# Editing a minibinder against a Chloroflexota ATP-binding protein

The target was an ATP-binding protein from a Chloroflexota bacterium, possibly just one domain of it. Its site was a largely helical surface bordered by loops, mixing nonpolar and charged side chains.

Target sequence: MTSERPLLQRDVEYRPAVPASLEAIHSELDQFCTLVSSELKASVTERWKLEFFTACSEICANIIQHAFTGSHQQGTMLLHLSLYGDRIEVEITDDGVLFDEQPGATDPASGPDAGIPESGRGLQVARALMDTVRYRRSEESKNQWLLVKKLP

Starting 79-residue minibinder: MWFEIEKENLEKKSLEQLKNFHEAFSIQFKYFFDLYKHYGDSESGEVLKKAYKYYEKKVEKVKKQIEKEEEKEEEEEEQ

Computed backbone of the complex, before any changes:
């Protein structure tokens, strides 16, 4: 599928993905926003950038919290950042404990109404600040997250 | 924009998980608090203020749960 080329793209790996990695993640997100501002020469506002930071950081923090859950395994997190003409897309992949979104068949029809996801992972901040937050299991049984934030 | 405070079921977490949560939430709190100190009560700072207060509350809740778990371990060792 080659429907669109990104204007900017960055790929970063955190191995192991530990709480201290959040400092590096913060630095990377800041650098990417600087590149976005330079590339667009336009007017992403400071508020828009901070919303982007906060949402991405929230997801990364949740992932890292689950990568070390009393096991000897160390987790890896991949961060893929792409700027398109009308939006930023962030794809995050981790090989930690699967985010078991309650029943994929969660049947919205039988489903809950409003509430907070059964996982209880606290992703409402990211969902409030992004246009899209989606999760799936990859073919390799890894967690994959897609975040989309439209440009102003 | 506002953050909804989500309740974690901390009582079901192991002490190691709780310490991991505490470290991650503390790093998030410090990051957003430092940014808020830079932007202040500006329009841009509102997002940061809500973020650091959210993480401040998460840090406090996790720390209290850690203290409870450590007290239980001390009592069990004395018995």
């Amino acid at each position: 599928m080659t429907s669109e080329r990104p204007l900017l793209q960055r790929d970063v790996e955190y191995r192991p993905a530990v709480p201290a990695s959040l400092e590096a993640i913060h630095s990377e997100l800041d650098q990417f926003c600087t590149l976005v501002s330079s590339e667009l020469k336009a007017s992403v506002t400071e508020r828009w950038k901070l919303e982007f930071f906060t949402a991405c950081s929230e997801i990364c923090a949740n992932i890292i919290q689950h990568a070390f859950t009393g096991s000897h395994q160390q987790g890896t997190m991949l961060l893929h950042l792409s700027l398109y003409g009308d939006r930023i897309e962030v794809e995050i992949t981790d090989d930690g404990v699967l985010f078991d979104e309650q029943p994929g068949a969660t049947d919205p029809a039988s489903g809950p109404d409003a509430g907070i996801p059964e996982s209880g992972r606290g992703l409402q901040v990211a969902r409030a600040l992004m246009d899209t937050v989606r999760y799936r299991r990859s073919e390799e049984s890894k967690n994959q997250w897609l975040l989309v934030k439209k440009l102003p | 924009m506002w953050f909804e405070i989500e309740k974690e079921n901390l009582e079901k977490k192991s002490l190691e998980q709780l310490k991991n949560f505490h470290e991650a939430f503390s790093i998030q709190f410090k990051y957003f608090f430092d940014l808020y100190k830079h932007y202040g009560d500006s329009e841009s700072g509102e997002v940061l203020k809500k973020a650091y207060k959210y993480y401040e509350k998460k840090v406090e809740k996790v720390k209290k749960q850690i203290e409870k778990e450590e007290e239980k371990e001390e009592e069990e060792e004395e018995q």

All structures were computed, and each gain, loss or tie in binding was a prediction, not a measurement. Every round made two edits to the baseline, the best binder so far. Edits were kept only when the baseline changed.

## Round 1: Phe3Tyr and Lys7Leu

With Phe3Tyr and Lys7Leu, predicted affinity fell. Neither original loop residue had touched the target steadily, and the variant had no reliable pose, so the contacts left the decline unexplained.

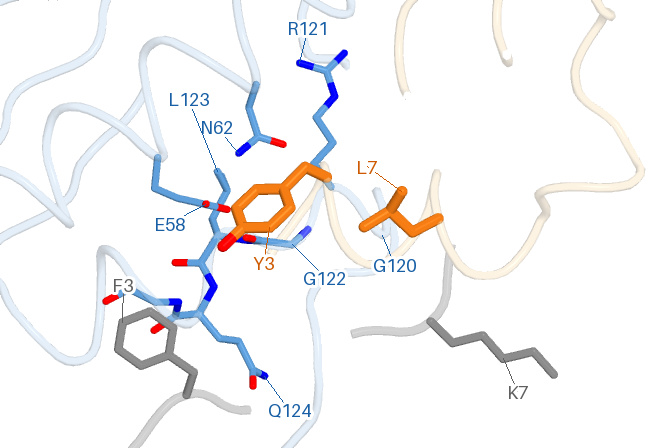
Phe3Tyr and Lys7Leu overlaid on the earlier pose near target Asn62 and Arg121, with old side chains gray, new ones orange and target residues blue. These views use one predicted model apiece and draw its polar contacts as dashes; the text follows the consensus of the predictions, so the two can differ.

## Round 2: Glu23Val and Tyr31Asn

Glu23Val with Tyr31Asn ranked worse. In the binder's first helix, Glu23 had rested on target Pro19 and Tyr31 on target His26. The new placement was uncertain, but asparagine may have been too small to replace the ring.

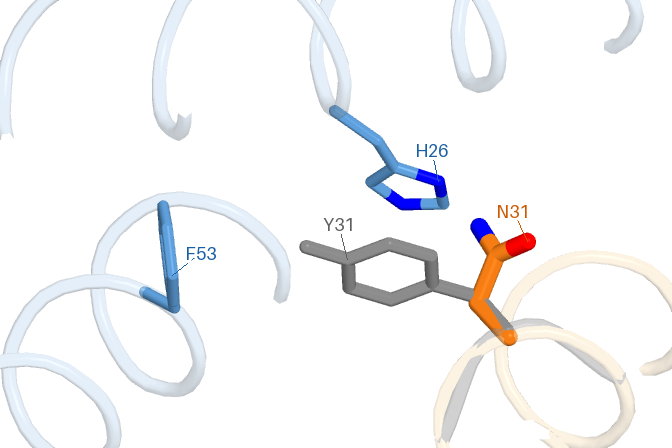
Tyr31Asn overlaid on the earlier pose, with target His26 and Phe53.

## Round 3: Glu23Phe and Leu35Trp

Glu23Phe and Leu35Trp were predicted to impair binding. Both put large rings on the first helix, where Glu23 had met target Pro19 and Leu35 had grazed target Leu50. Crowding was plausible, though no dependable pose emerged to show it.

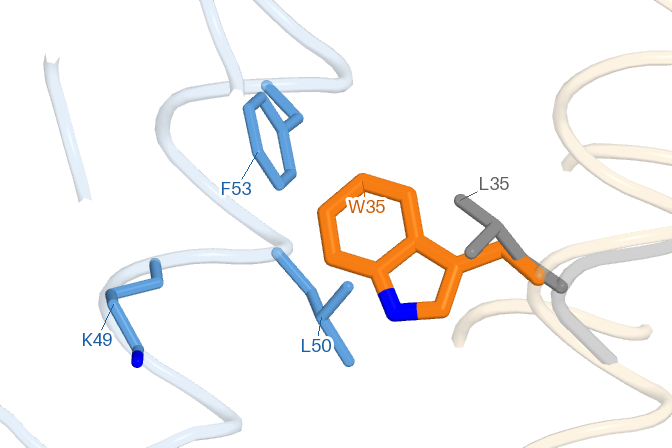
Leu35Trp overlaid on the earlier pose, with target Lys49, Leu50 and Phe53.

## Round 4: Ala24Trp and Leu48Tyr

After Ala24Trp and Leu48Tyr, the design ranked worse. Ala24 had sat against target Pro19 and Gln65, while Leu48, on the binder's second helix, had touched target Leu50. The variant could not be placed with confidence; either ring may have outgrown its space.

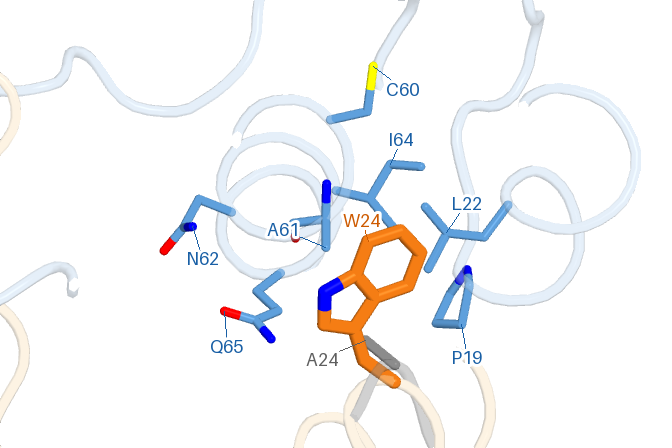
Ala24Trp overlaid on the earlier pose, with target Pro19, Ile64 and Gln65.

## Round 5: Gln28Asn and Phe32Gln

Gln28Asn plus Phe32Gln lowered predicted affinity and left the pose unresolved. Gln28 had hydrogen-bonded to target His26 and Ser57 and lain against target Leu22 and Ala61. Phe32 had covered target Thr54 and Ser57. A shorter amide might not reach those hydrogen-bond partners, and glutamine offered less nonpolar surface than phenylalanine.

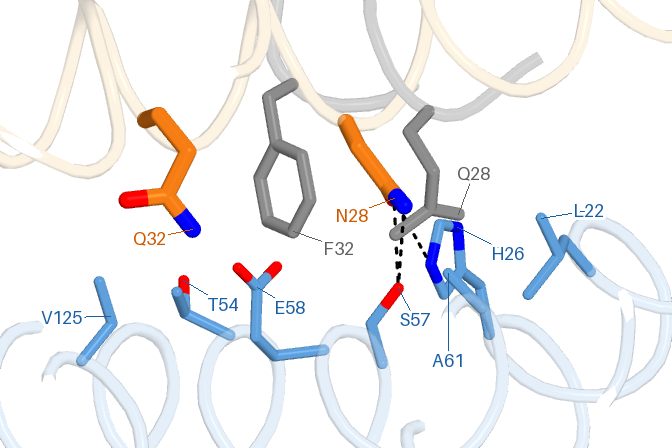
Gln28Asn and Phe32Gln, with target His26, Thr54 and Ser57.

## Round 6: Glu6Lys and Phe32Leu

Glu6Lys and Phe32Leu were predicted to diminish binding. The first reversed a loop charge that had lain against target Ile116; the second kept position 32 nonpolar but removed its ring. With no trustworthy pose, either could have been responsible.

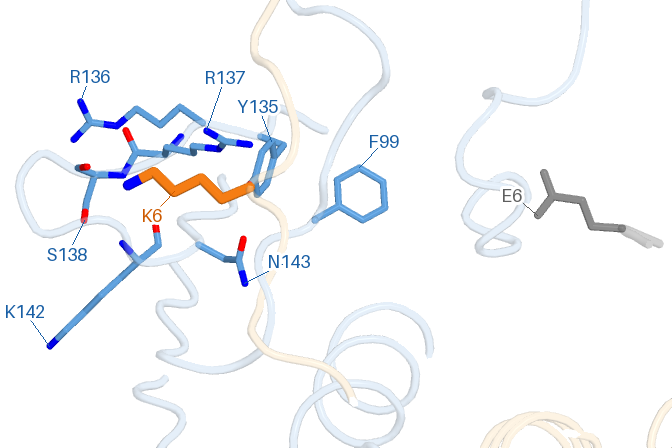
Glu6Lys overlaid on the earlier pose, with target Phe99, Arg137 and Lys142.

## Round 7: Ala24Ile and Tyr31Phe

With Ala24Ile and Tyr31Phe, predicted affinity rose, making this the new baseline. Ile24 kept alanine's contacts with target Pro19 and Gln65 and added target Leu22 and Ile64. Phe31, lacking tyrosine's hydroxyl, stayed on target His26 and also met target Phe53 and Ser57. Both probably improved nonpolar packing. The pose shifted too, bringing binder Leu35 onto target Leu50 and costing binder Glu43 a backbone hydrogen bond to target Arg47.

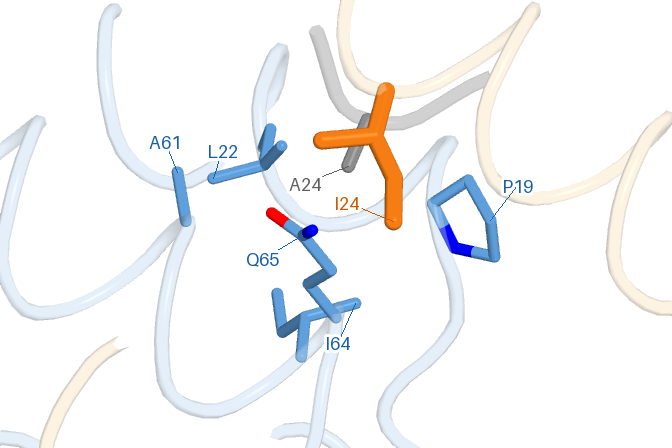
Ala24Ile, with target Pro19, Leu22, Ile64 and Gln65.

## Round 8: Ile24Thr and Glu43Pro

Ile24Thr with Glu43Pro ranked far worse, without a reliable pose. Threonine put a hydroxyl where isoleucine had filled a mostly nonpolar patch. Proline constrained the loop between the binder's helices and removed the acid that had formed a salt bridge with target Arg47. Either could have hurt.

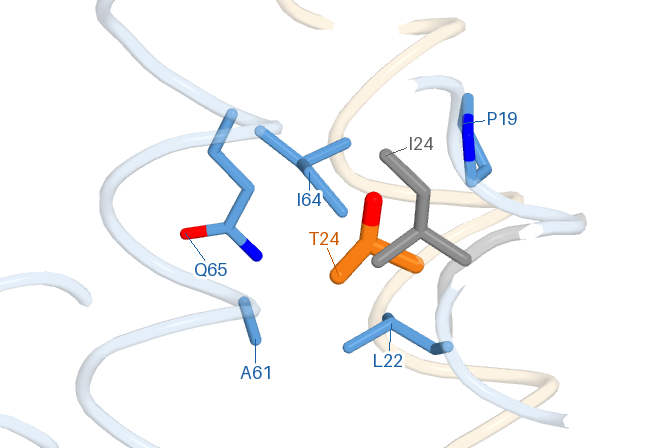
Ile24Thr, with target Pro19, Leu22 and Ile64.

## Round 9: Ile27Phe and Phe32Asn

Predicted affinity fell sharply with Ile27Phe and Phe32Asn. Ile27 had leaned on target Glu23, and Phe32 on target Thr54 and Glu58. The new arrangement was uncertain, but a small amide probably could not cover the surface that Phe32 had buried.

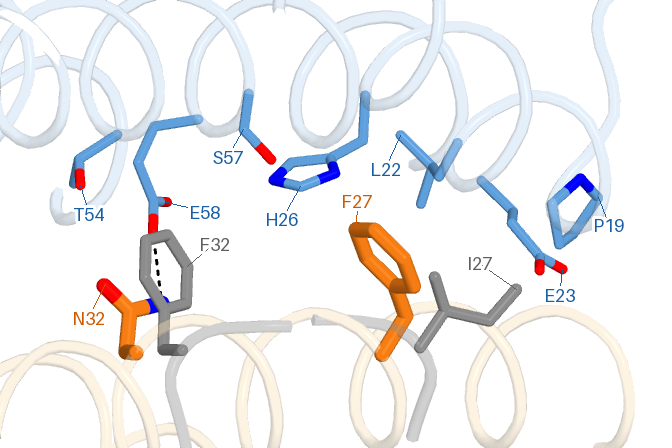
Ile27Phe and Phe32Asn, with target Glu23, Thr54 and Glu58.

## Round 10: Glu23Asp and Ser44Phe

Glu23Asp and Ser44Phe left predicted affinity about level, so the baseline stayed. The shorter acid still touched target Pro19. On the second helix, Phe44 settled against target Arg47 and Leu50, which serine had only brushed. The pose moved and binder Trp2 lost target Leu123, perhaps offsetting that added packing.

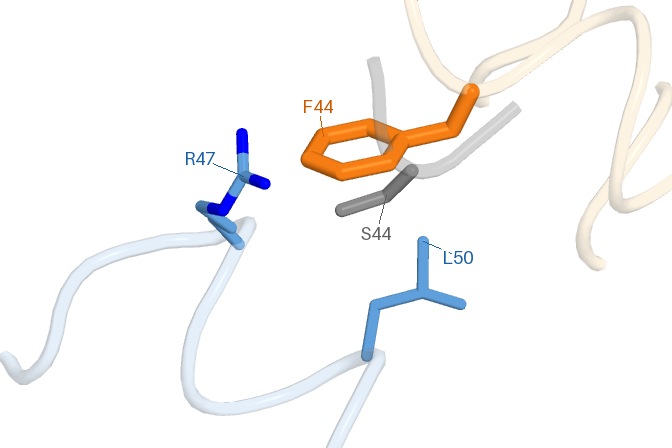
Ser44Phe, with target Arg47 and Leu50.

## Round 11: Glu16Asp and Phe32Trp

Glu16Asp and Phe32Trp were predicted to impair binding severely, and no dependable pose remained. Glu16 had scarcely reached target Gln73, making position 32 the likelier cause. Tryptophan is aromatic too, but may have been too large for the space over target Thr54 and Glu58.

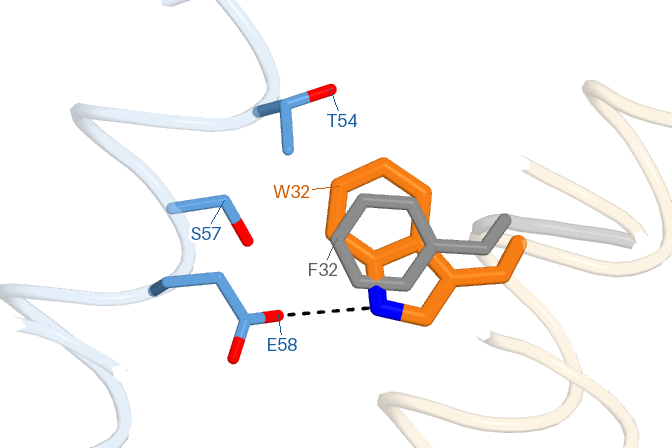
Phe32Trp, with target Thr54, Ser57 and Glu58.

## Round 12: Trp2Phe and Tyr55His

Trp2Phe with Tyr55His ranked better and became the baseline. Loop residue Trp2 had lain against target Ile59, Phe99, Leu123 and Trp145, whereas Phe2 made no steady contact in the shifted pose. On the second helix, His55 preserved tyrosine's hydrogen bond to target Glu58 but not its packing. These losses did not explain the gain.

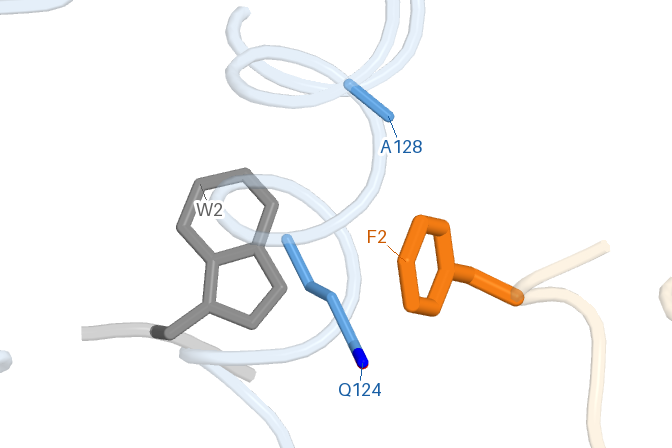
Trp2Phe, with the old binder overlaid on the new pose beside target Gln124 and Ala128.

## Round 13: Glu8Ala and Tyr39Phe

Glu8Ala and Tyr39Phe reduced predicted affinity. Loop position 8 had no steady target contact before or after, and Phe39 sat against target Glu46 and Leu50 as tyrosine had. The pose shifted, but the contacts revealed no cause.

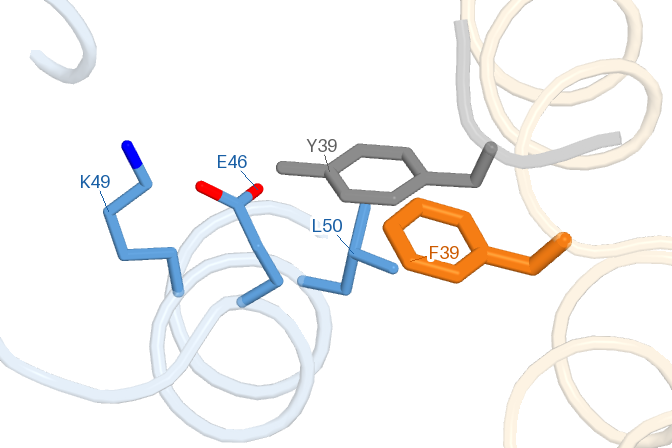
Tyr39Phe, with target Glu46, Lys49 and Leu50.

## Round 14: Phe2Trp and Phe31Ser

With Phe2Trp and Phe31Ser, the design ranked far worse and its placement became unreliable. Trp2, replacing a residue without steady contacts, had been tolerated in earlier baselines. Suspicion therefore fell on serine, which lacked the ring that had covered target His26, Phe53 and Ser57.

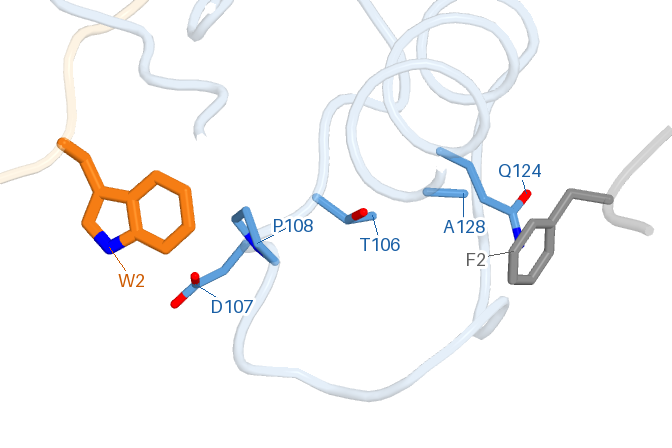
Phe2Trp overlaid on the earlier pose, with target Pro108, Gln124 and Ala128.

## Round 15: Asn20Ala and Tyr54Arg

Asn20Ala and Tyr54Arg were predicted to boost binding and were carried forward. Position 20 traded target Pro19 for target Phe68. On the second helix, Tyr54 had rested on target Arg121, while Arg54 formed a salt bridge with target Glu58, a plausible benefit of matching charges.

As the pose shifted, binder Gln17 hydrogen-bonded to the backbone of target Phe68, and binder Ile24 exchanged target Leu22 for Ala61. Binder Gln28 lost hydrogen bonds to target His26 and Glu58.

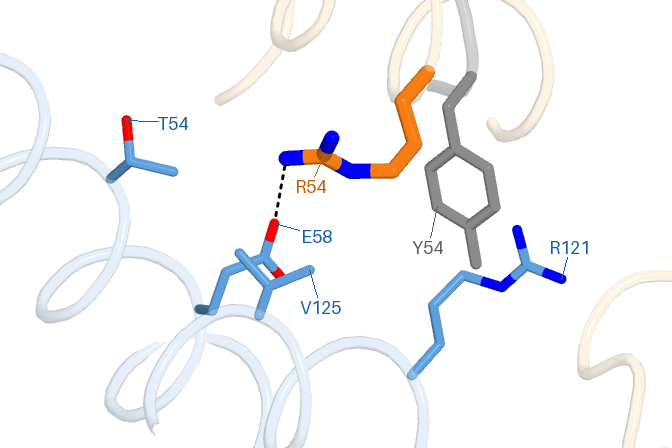
Tyr54Arg, with target Glu58 and Arg121.

## Round 16: Val47Met and Ala51Met

Val47Met and Ala51Met raised predicted affinity, giving a new baseline. Valine had only skimmed target Arg47, and alanine had made no steady contact. Met47 reached target Arg47, Leu50 and Glu51, and Met51 reached target Thr54 and Glu58. Long, flexible side chains probably filled space between the second helix and the target. The gain came despite a pose shift and the loss of binder Glu43's salt bridge to target Arg47.

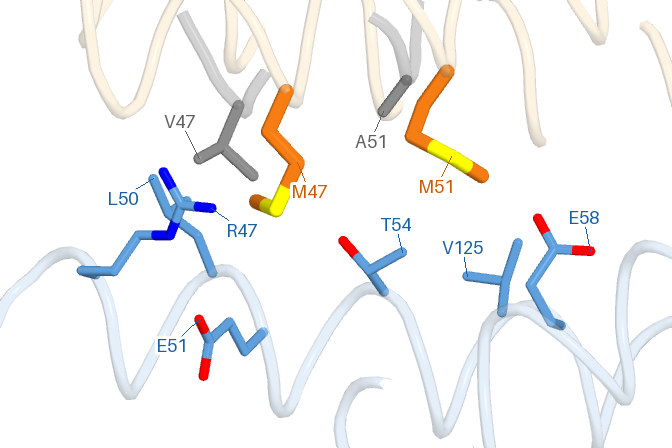
Val47Met and Ala51Met, with target Leu50, Glu51, Thr54 and Glu58.

## Round 17: Lys13Phe and Gly45Ala

Lys13Phe with Gly45Ala ranked better, and both were kept. Loop position 13 still only grazed target Thr69, and position 45 still had no steady contact, so the effect was probably indirect; alanine may have steadied the second helix.

Elsewhere, binder Phe2 gained packing against target Ile59 and Gly122, and binder Phe3 made a backbone hydrogen bond to target Asn62. Binder Met47 lost target Arg47, and binder Leu48 lost target Leu50.

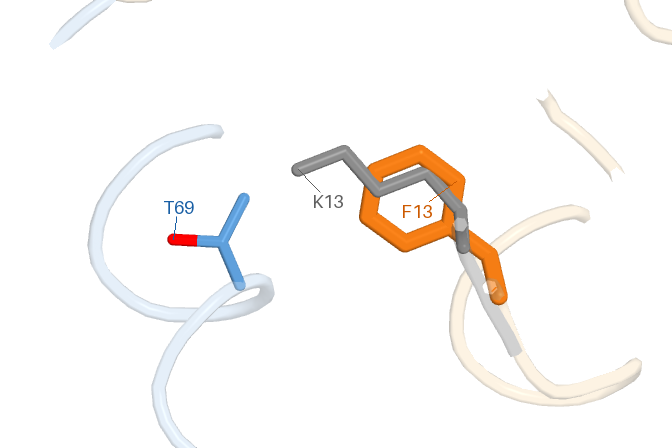
Lys13Phe, with target Thr69.

## Round 18: Gly40Pro and Ser42Asn

Gly40Pro and Ser42Asn, both in the loop between the helices, ranked about even with the baseline and were not kept. Position 40 stayed clear of the target. Ser42 had brushed target Glu46, whereas Asn42 lay against target Leu50. Binder Leu35 and Ser44 gained packing and binder Glu43 regained its salt bridge, yet these additions brought no clear predicted benefit.

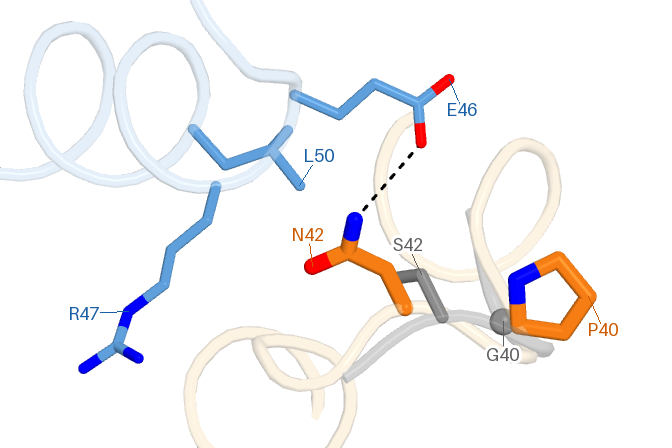
Gly40Pro and Ser42Asn, with target Glu46, Arg47 and Leu50.

## The final design

The best design came from round 17 and combined the edits of rounds 7, 12, 15, 16 and 17. It ranked far better than the start, with a confidently predicted interface.

Final sequence: MFFEIEKENLEKFSLEQLKAFHEIFSIQFKFFFDLYKHYGDSESAEMLKKMYKRHEKKVEKVKKQIEKEEEKEEEEEEQ

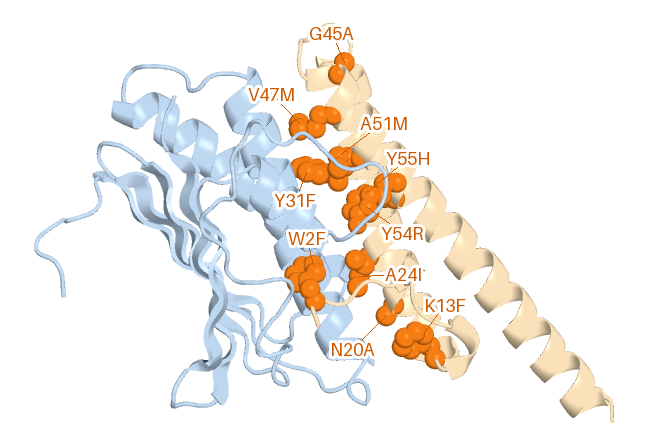
The final complex, with the target pale blue, the binder pale orange and side chains that differ from the start as orange spheres.

## What this target wants from a binder

Because edits came in pairs, these preferences are inferences. On the binder's first helix, the predictions favor a medium nonpolar side chain, Ile24, against target Pro19, Ala61, Ile64 and Gln65. They favor a ring at 31, over target His26 and Phe53, and phenylalanine at 32, over target Thr54. Between these sites, binder Gln28 supplies a long amide that hydrogen-bonds to target Ser57 and Glu58.

On the second helix, they favor flexible nonpolar reach: Met47 against target Leu50, Glu51, Ile116 and Leu129, and Met51 against target Thr54, Glu58 and Val125. Hydrogen-bond donors suit target Glu58, which binder Arg54 meets with a salt bridge and binder His55 with a hydrogen bond. Binder Phe2 completes the modelled interface against target Ile59, Leu123 and Trp145.

The predictions argue against small polar residues at binder positions 31 and 32, tryptophan or threonine at 24, and shortening Gln28. Every variant that replaced Phe32 ranked worse or far worse. Extra contacts around binder positions 42 to 44 offered no clear advantage.